# Nanobody substitutions against a dinitrogenase cofactor biosynthesis domain

The target was a bacterial dinitrogenase iron-molybdenum cofactor biosynthesis domain-containing protein.

Target sequence: MKFAFLILGDFNEKTDRALIHGGSAQIIGVADMEEAVHVAKELCTKGIGCIELCGAFGEKGARRIIEATGNTIPIGYITHLAEQDGVYKAAFSN

Starting nanobody, numbered sequentially: DVQLQASGGGSVQAGGSLRLSCVASQNISDILDMGWYRQVPGSQRERVALIMDGVAFYAGSVEGRFTISRDNAKNSIYLQMNNLKPEDSAVYYCRADLRVVYWGQGTQVTVSS

A model of the two together, with the target as the first chain:
Amino acid sequence: MKFAFLILGDFNEKTDRALIHGGSAQIIGVADMEEAVHVAKELCTKGIGCIELCGAFGEKGARRIIEATGNTIPIGYITHLAEQDGVYKAAFSN
Amino acid sequence: DVQLQASGGGSVQAGGSLRLSCVASQNISDILDMGWYRQVPGSQRERVALIMDGVAFYAGSVEGRFTISRDNAKNSIYLQMNNLKPEDSAVYYCRADLRVVYWGQGTQVTVSS
Repeated sequence: MKFAFLILGDFNEKTDRALIHGGSAQIIGVADMEEAVHVAKELCTKGIGCIELCGAFGEKGARRIIEATGNTIPIGYITHLAEQDGVYKAAFSN
Repeated sequence: DVQLQASGGGSVQAGGSLRLSCVASQNISDILDMGWYRQVPGSQRERVALIMDGVAFYAGSVEGRFTISRDNAKNSIYLQMNNLKPEDSAVYYCRADLRVVYWGQGTQVTVSS
């Protein structure tokens, strides 16, 4: 199974890519949901088996990616334990 | 169609502050991402800040000086710009993704040394 992990941030999806294990897994940085949707569709045309999304996507972002990929492959997003809420907020509130 | 109205630009001395506002014509609670971009004549628009459900991302050149915020009750996003520098001078545009990307008209920011 081929995996892709999408991370959201100050990235460029054309250059911020890394492959491991001969392309069985890859990490792609995207700048916004428009790039994320474009990348997700591209991955599907290339036979991706699963897309994992960083926590910044949230439920709404994941639903958008599920829709963009036709709800035909696993789409997950990272969550954290509730006791980590303060730690996450402090880290991402800069 | 969503209309985005940006305001709050103006002229300021280096080291000063400005607050940009962008008001959407309809409810923004379902918008996945919104952001601020800027453009200097002869250059491409560059992303300044993006906000997504309370998580914000910034270009390296503005990190620590600019703060993006979102107020769903007012259908608005804001950009608080502190410690402004001459290189921050540009037309600032707000952007929203509601399955289709919408752009506001720009607001000019001019920072003099």

Every structure and outcome here was computed, and none was measured.

## CDR1 and its neighbours

The first candidate changed the binder's leucine 32 to tryptophan, alanine 59 to lysine and arginine 99 to glutamate, a large predicted loss for binding. Leu32 had nestled against target Met33, Lys60, Gly61 and Arg64, while Arg99 paired with target Glu67. No reliable pose emerged, but crowding and charge reversal were both plausible causes.

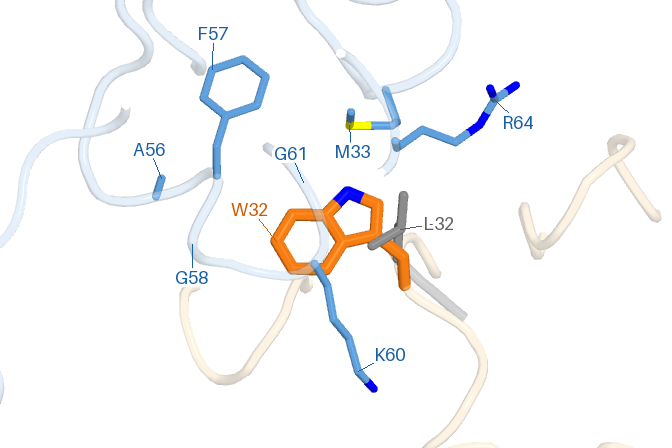
Leucine 32 to tryptophan near target Met33, Lys60 and Arg64, with the old side chain gray, the new one orange and target residues blue. Throughout, dashed lines are the polar contacts of just the one model drawn; the text counts only contacts that most of the models share.

Aspartate 30 to lysine with leucine 32 to tyrosine likely made a far poorer binder than the incumbent, still the starting design. The pose was again uncertain. Asp30 had only grazed target Lys60, but a lysine there might repel it, and tyrosine might overfill the leucine's site.

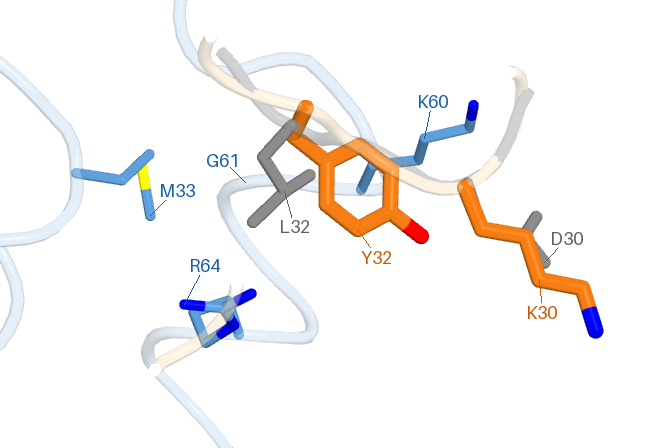
Leucine 32 to tyrosine and aspartate 30 to lysine, overlaid on the earlier pose near target Met33, Lys60 and Arg64.

Leucine 32 to isoleucine, phenylalanine 57 to serine and arginine 99 to lysine were together predicted to weaken binding. Ile32 kept the leucine's contacts, and Lys99 still paired with target Glu67. However, Ser57 touched only target Gly9, whereas the ring had also covered Leu8 and Ala56. The binder's Val101 left target Glu34 too, so reduced packing may have contributed.

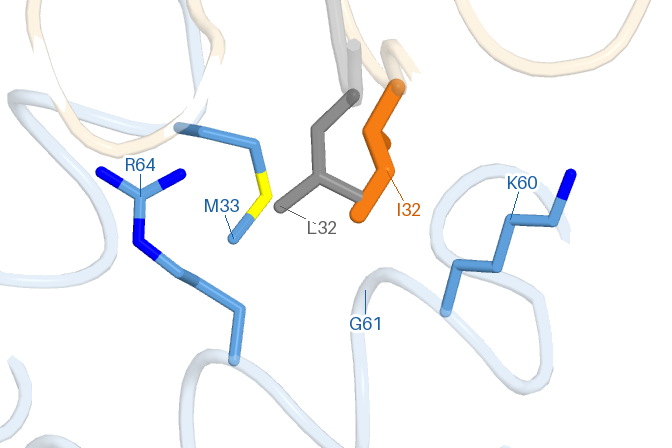
Leucine 32 to isoleucine beside target Met33, Lys60, Gly61 and Arg64.

Aspartate 53 to asparagine, in CDR2, appeared inconsequential for predicted binding. A marginal contact with target Lys60 gave way to a hydrogen bond with the target's Gly55 backbone. Lost packing, by binder Met52 on target Ala56 and binder Val101 on target Glu34, may have offset it.

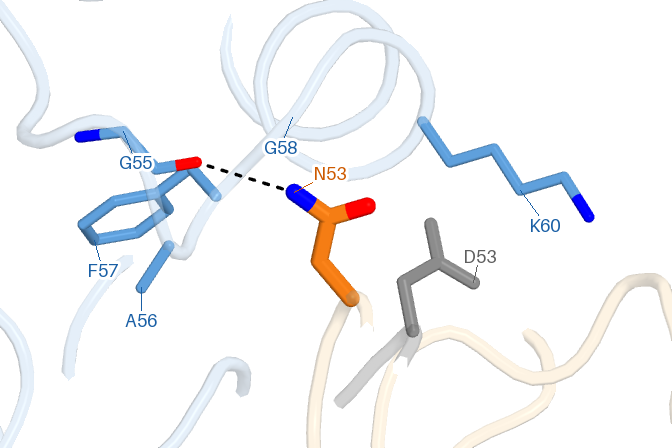
Aspartate 53 to asparagine near target Gly55 and Lys60.

Serine 29 to valine, leucine 32 to arginine and arginine 99 to aspartate were a large predicted loss, with no dependable pose. Ser29 had made a backbone hydrogen bond to target Lys60. Arg32 would bring positive charge beside target Lys60 and Arg64, and Asp99 negative charge beside Glu67, so either might have been repelled.

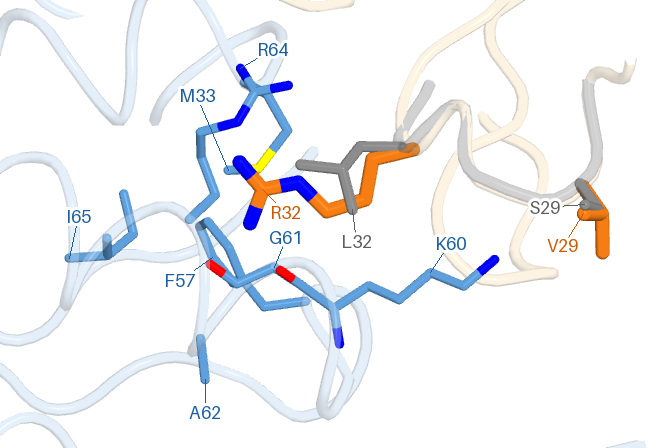
Leucine 32 to arginine and serine 29 to valine, overlaid on the earlier pose near target Met33, Lys60 and Arg64.

## CDR3 and the ring at position 57

Arginine 99 to lysine alone was likely on par with the incumbent. The salt bridge to target Glu67 survived, while both the packing against target Arg64 and the close approach of their like charges disappeared, perhaps cancelling out.

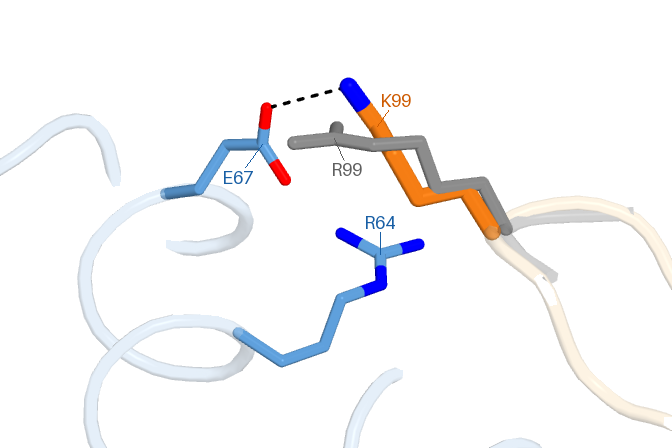
Arginine 99 to lysine beside target Arg64 and Glu67.

In the computational screen, leucine 32 to alanine, phenylalanine 57 to glutamate and arginine 95 to glycine were predicted to weaken binding greatly. No trustworthy pose remained. The candidate removed two hydrophobic side chains and the arginine that bridged target Asp32 and Glu34, so no single cause could be assigned.

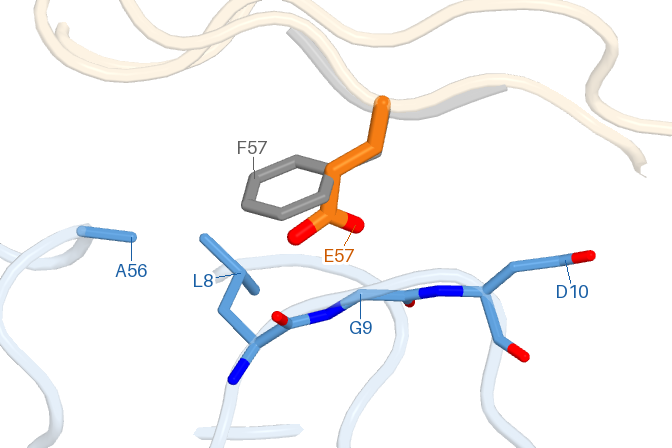
Phenylalanine 57 to glutamate, overlaid on the earlier pose near target Leu8, Gly9, Asp10 and Ala56.

Phenylalanine 57 to isoleucine, arginine 95 to lysine and arginine 99 to tryptophan appeared detrimental to predicted binding. Lys95 kept both salt bridges, and Trp99 lay against target Arg64 and Glu67 without the former charge pairing. Ile57 traded target Ala56 for Asp10, and binder Val55 lost target Phe92, suggesting a looser fit along CDR2.

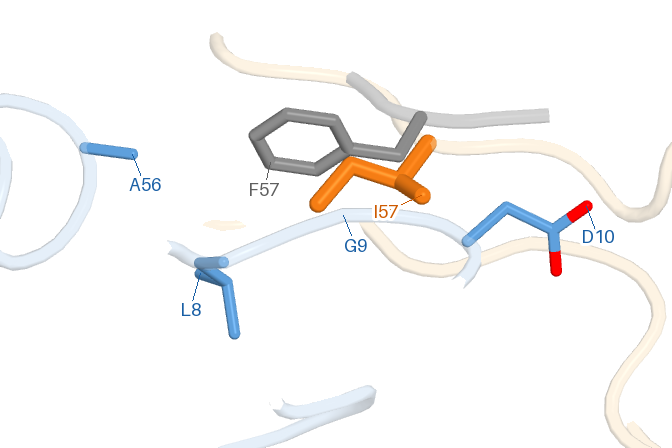
Phenylalanine 57 to isoleucine beside target Leu8, Gly9, Asp10 and Ala56.

Alanine 56 to threonine, phenylalanine 57 to tyrosine and aspartate 97 to glutamate were a large predicted loss. The binder's Ala56 had scarcely reached target Phe92, whereas Asp97 had bonded to the target's Glu34 backbone and paired with Arg64. Without a credible pose, the effect of these modest enlargements went unexplained.

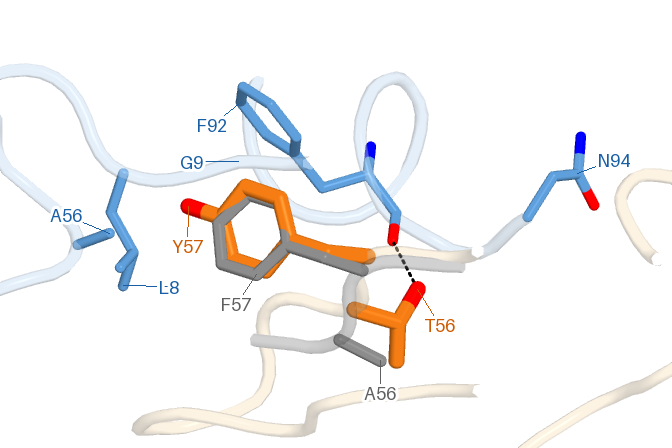
Phenylalanine 57 to tyrosine and alanine 56 to threonine near target Leu8, Ala56 and Phe92.

## CDR2 and the flanking CDR1 contacts

Aspartate 53 to asparagine, glycine 54 to aspartate and valine 55 to phenylalanine likely made a far better binder, and this candidate became the incumbent. Valine had touched only target Phe92, but Phe55 also covered target Gly55 and Ala56. Asn53 hydrogen-bonded to the backbone of target Ala56 and Phe57, binder Thr67 gained a bond to target Asn94, and Asp54 made no consistent contact. Because Asn53 alone had been neutral, the gain presumably needed its companions, perhaps the broad ring lying over small target residues.

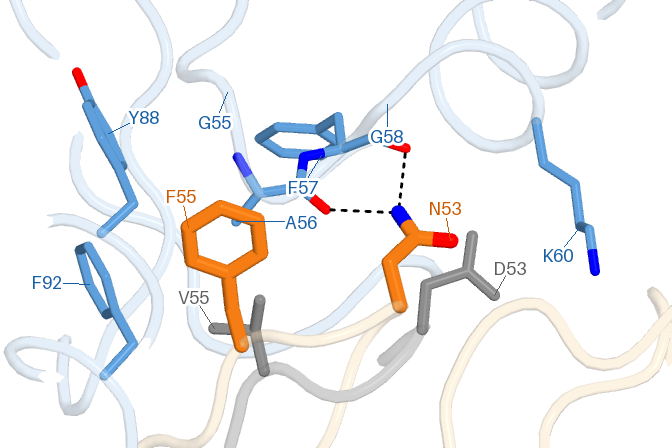
Valine 55 to phenylalanine and aspartate 53 to asparagine near target Gly55, Ala56, Phe57 and Phe92.

Methionine 52 to valine with alanine 59 to lysine was predicted to weaken binding. Methionine had reached target Leu8, Met33 and Phe57, but the shorter valine reached only Leu8, probably leaving hydrophobic space unfilled. Lys59, like alanine, merely brushed target Asp10, and the binder's Thr67 bond was lost.

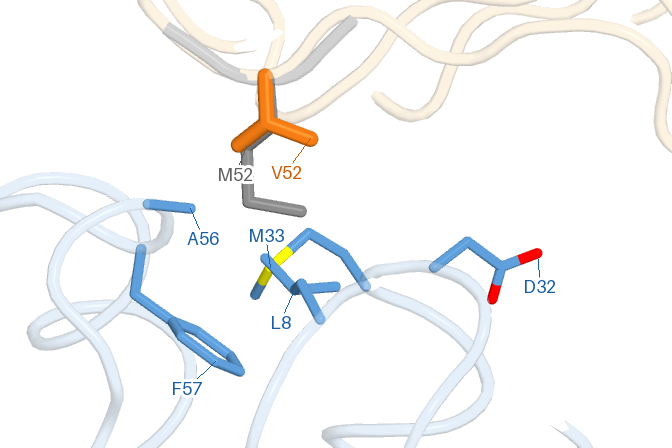
Methionine 52 to valine near target Leu8, Met33 and Phe57.

Aspartate 30 to alanine appeared inconsequential for predicted binding. Both side chains only skimmed target Lys60, so the charge probably contributed little. The binder's Thr67 bond vanished here too, suggesting that it was dispensable.

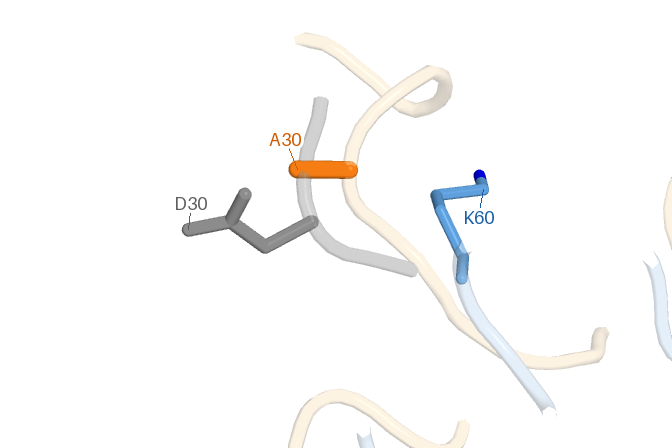
Aspartate 30 to alanine near target Lys60.

Serine 29 to asparagine with phenylalanine 57 to asparagine was predicted to be binding-neutral, and the incumbent stayed. Asn29 kept the backbone bond to target Lys60, while Asn57 retained target Gly9 but lost Leu8 and Ala56. The contacts did not explain this tolerance, though it suggested the ring was not essential in this background.

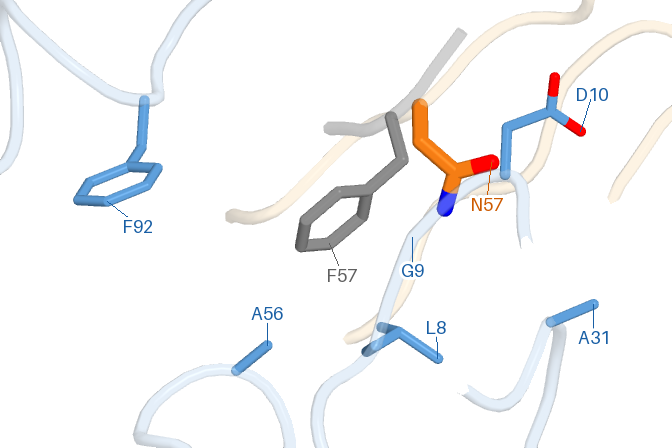
Phenylalanine 57 to asparagine near target Leu8, Gly9 and Ala56.

## The target's acidic residues and their surroundings

Arginine 95 to leucine likely made a far poorer binder, and no convincing pose was found. Leucine could not replace the salt bridges to target Asp32 and Glu34. As a lone substitution, it gave good reason to regard this charge pairing as an anchor.

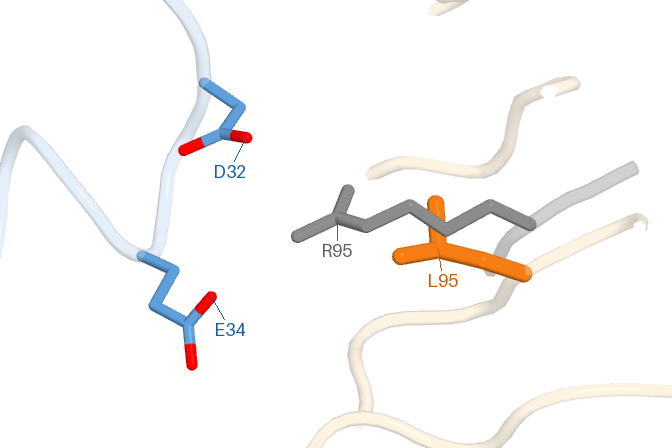
Arginine 95 to leucine near target Asp32 and Glu34.

Alanine 56 to tyrosine with arginine 99 to tyrosine was predicted to strengthen binding, and both were carried forward. Tyr56 packed against target Asn94, which also gained a backbone hydrogen bond from binder Ile68. Tyr99 gave up the salt bridge to target Glu67 but rested on Arg64, where a neutral ring avoids like-charge repulsion. Either tyrosine could have supplied the gain.

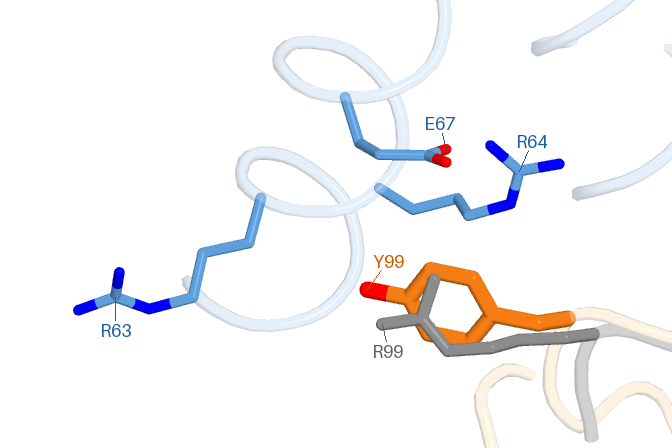
Arginine 99 to tyrosine beside target Arg63, Arg64 and Glu67.

Serine 29 to threonine with leucine 50 to lysine appeared highly detrimental to predicted binding. Thr29 lost the backbone bond to target Lys60. Lys50 exchanged packing on target Leu8 and Asp32 for a hydrogen bond to the Ala31 backbone, possibly burying a charge at some cost. A regained salt bridge between binder Asp97 and target Arg64 did not compensate.

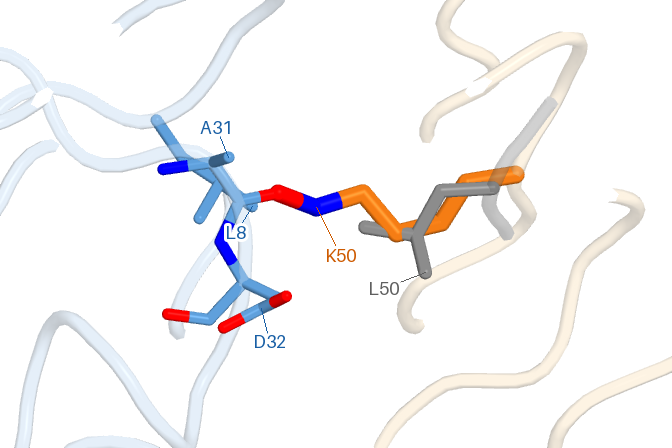
Leucine 50 to lysine near target Leu8, Ala31 and Asp32.

Alanine 59 to tyrosine was a predicted gain for binding and produced a new incumbent. Alanine had hardly reached target Asp10, whereas tyrosine packed against Asp10 and Ala31 and hydrogen-bonded to the Ala31 backbone. Binder Arg47 also gained a salt bridge to target Asp32. A ring with a polar tip seemed well suited to this edge.

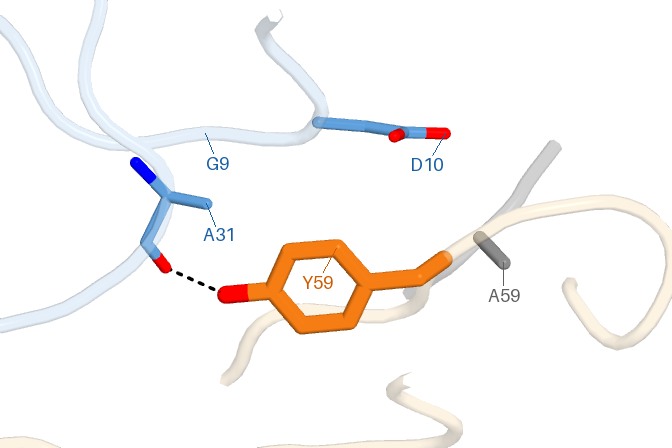
Alanine 59 to tyrosine beside target Gly9, Asp10 and Ala31.

Tyrosine 59 to tryptophan, tyrosine 99 to glutamine and valine 101 to arginine likely made a far poorer binder. Trp59 added packing on target Gly9 and swapped the Ala31 hydrogen bond for one to Asp10, while Arg101 paired with target Asp32. However, Gln99 largely withdrew from target Arg64 and Glu67, and binder Ile31 and Gly60 lost backbone bonds to target Lys60 and Asp10, respectively. The new contacts may have come at the expense of the overall fit.

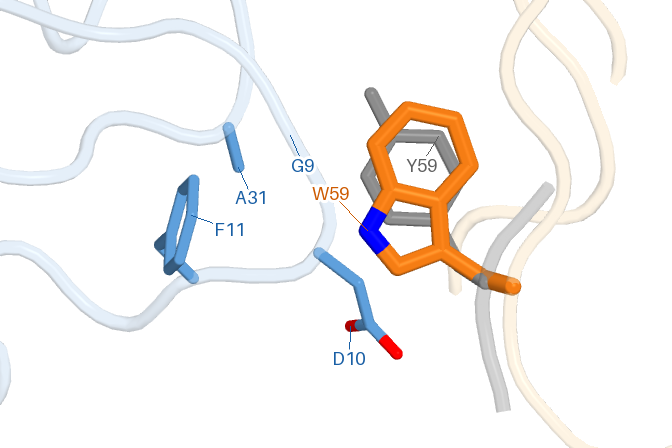
Tyrosine 59 to tryptophan near target Gly9, Asp10 and Ala31.

## The whole interface

The best design carried Asn53, Asp54, Phe55, Tyr56, Tyr59 and Tyr99. It had a confidently modelled interface and was predicted to bind far better than the start.

Final sequence: DVQLQASGGGSVQAGGSLRLSCVASQNISDILDMGWYRQVPGSQRERVALIMNDFYFYYGSVEGRFTISRDNAKNSIYLQMNNLKPEDSAVYYCRADLYVVYWGQGTQVTVSS

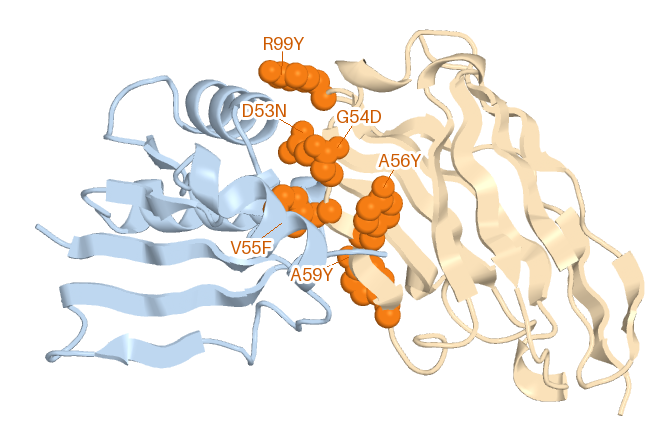
The final complex, with the target pale blue, the binder pale orange and side chains differing from the start as orange spheres.

The predictions favored a positive charge at binder position 95, facing target Asp32 and Glu34, with hydrophobic packing from binder Leu32, Leu50 and Met52 around target Leu8 and Met33. Evidence for those hydrophobic residues came only from combined substitutions. At the edges, the predictions favored tyrosine at 59, the only isolated gain, along with aromatic rings at 55, 56 and 99 and a backbone-bonding asparagine at 53. Binder position 30 accepted alanine, and 57 could accept asparagine.

The clearest thing to avoid was losing the charge at 95. More tentatively, the predictions disfavored aromatic, charged or tiny residues at 32, lysine at 50, a shorter side chain at 52 and acidic residues at 99.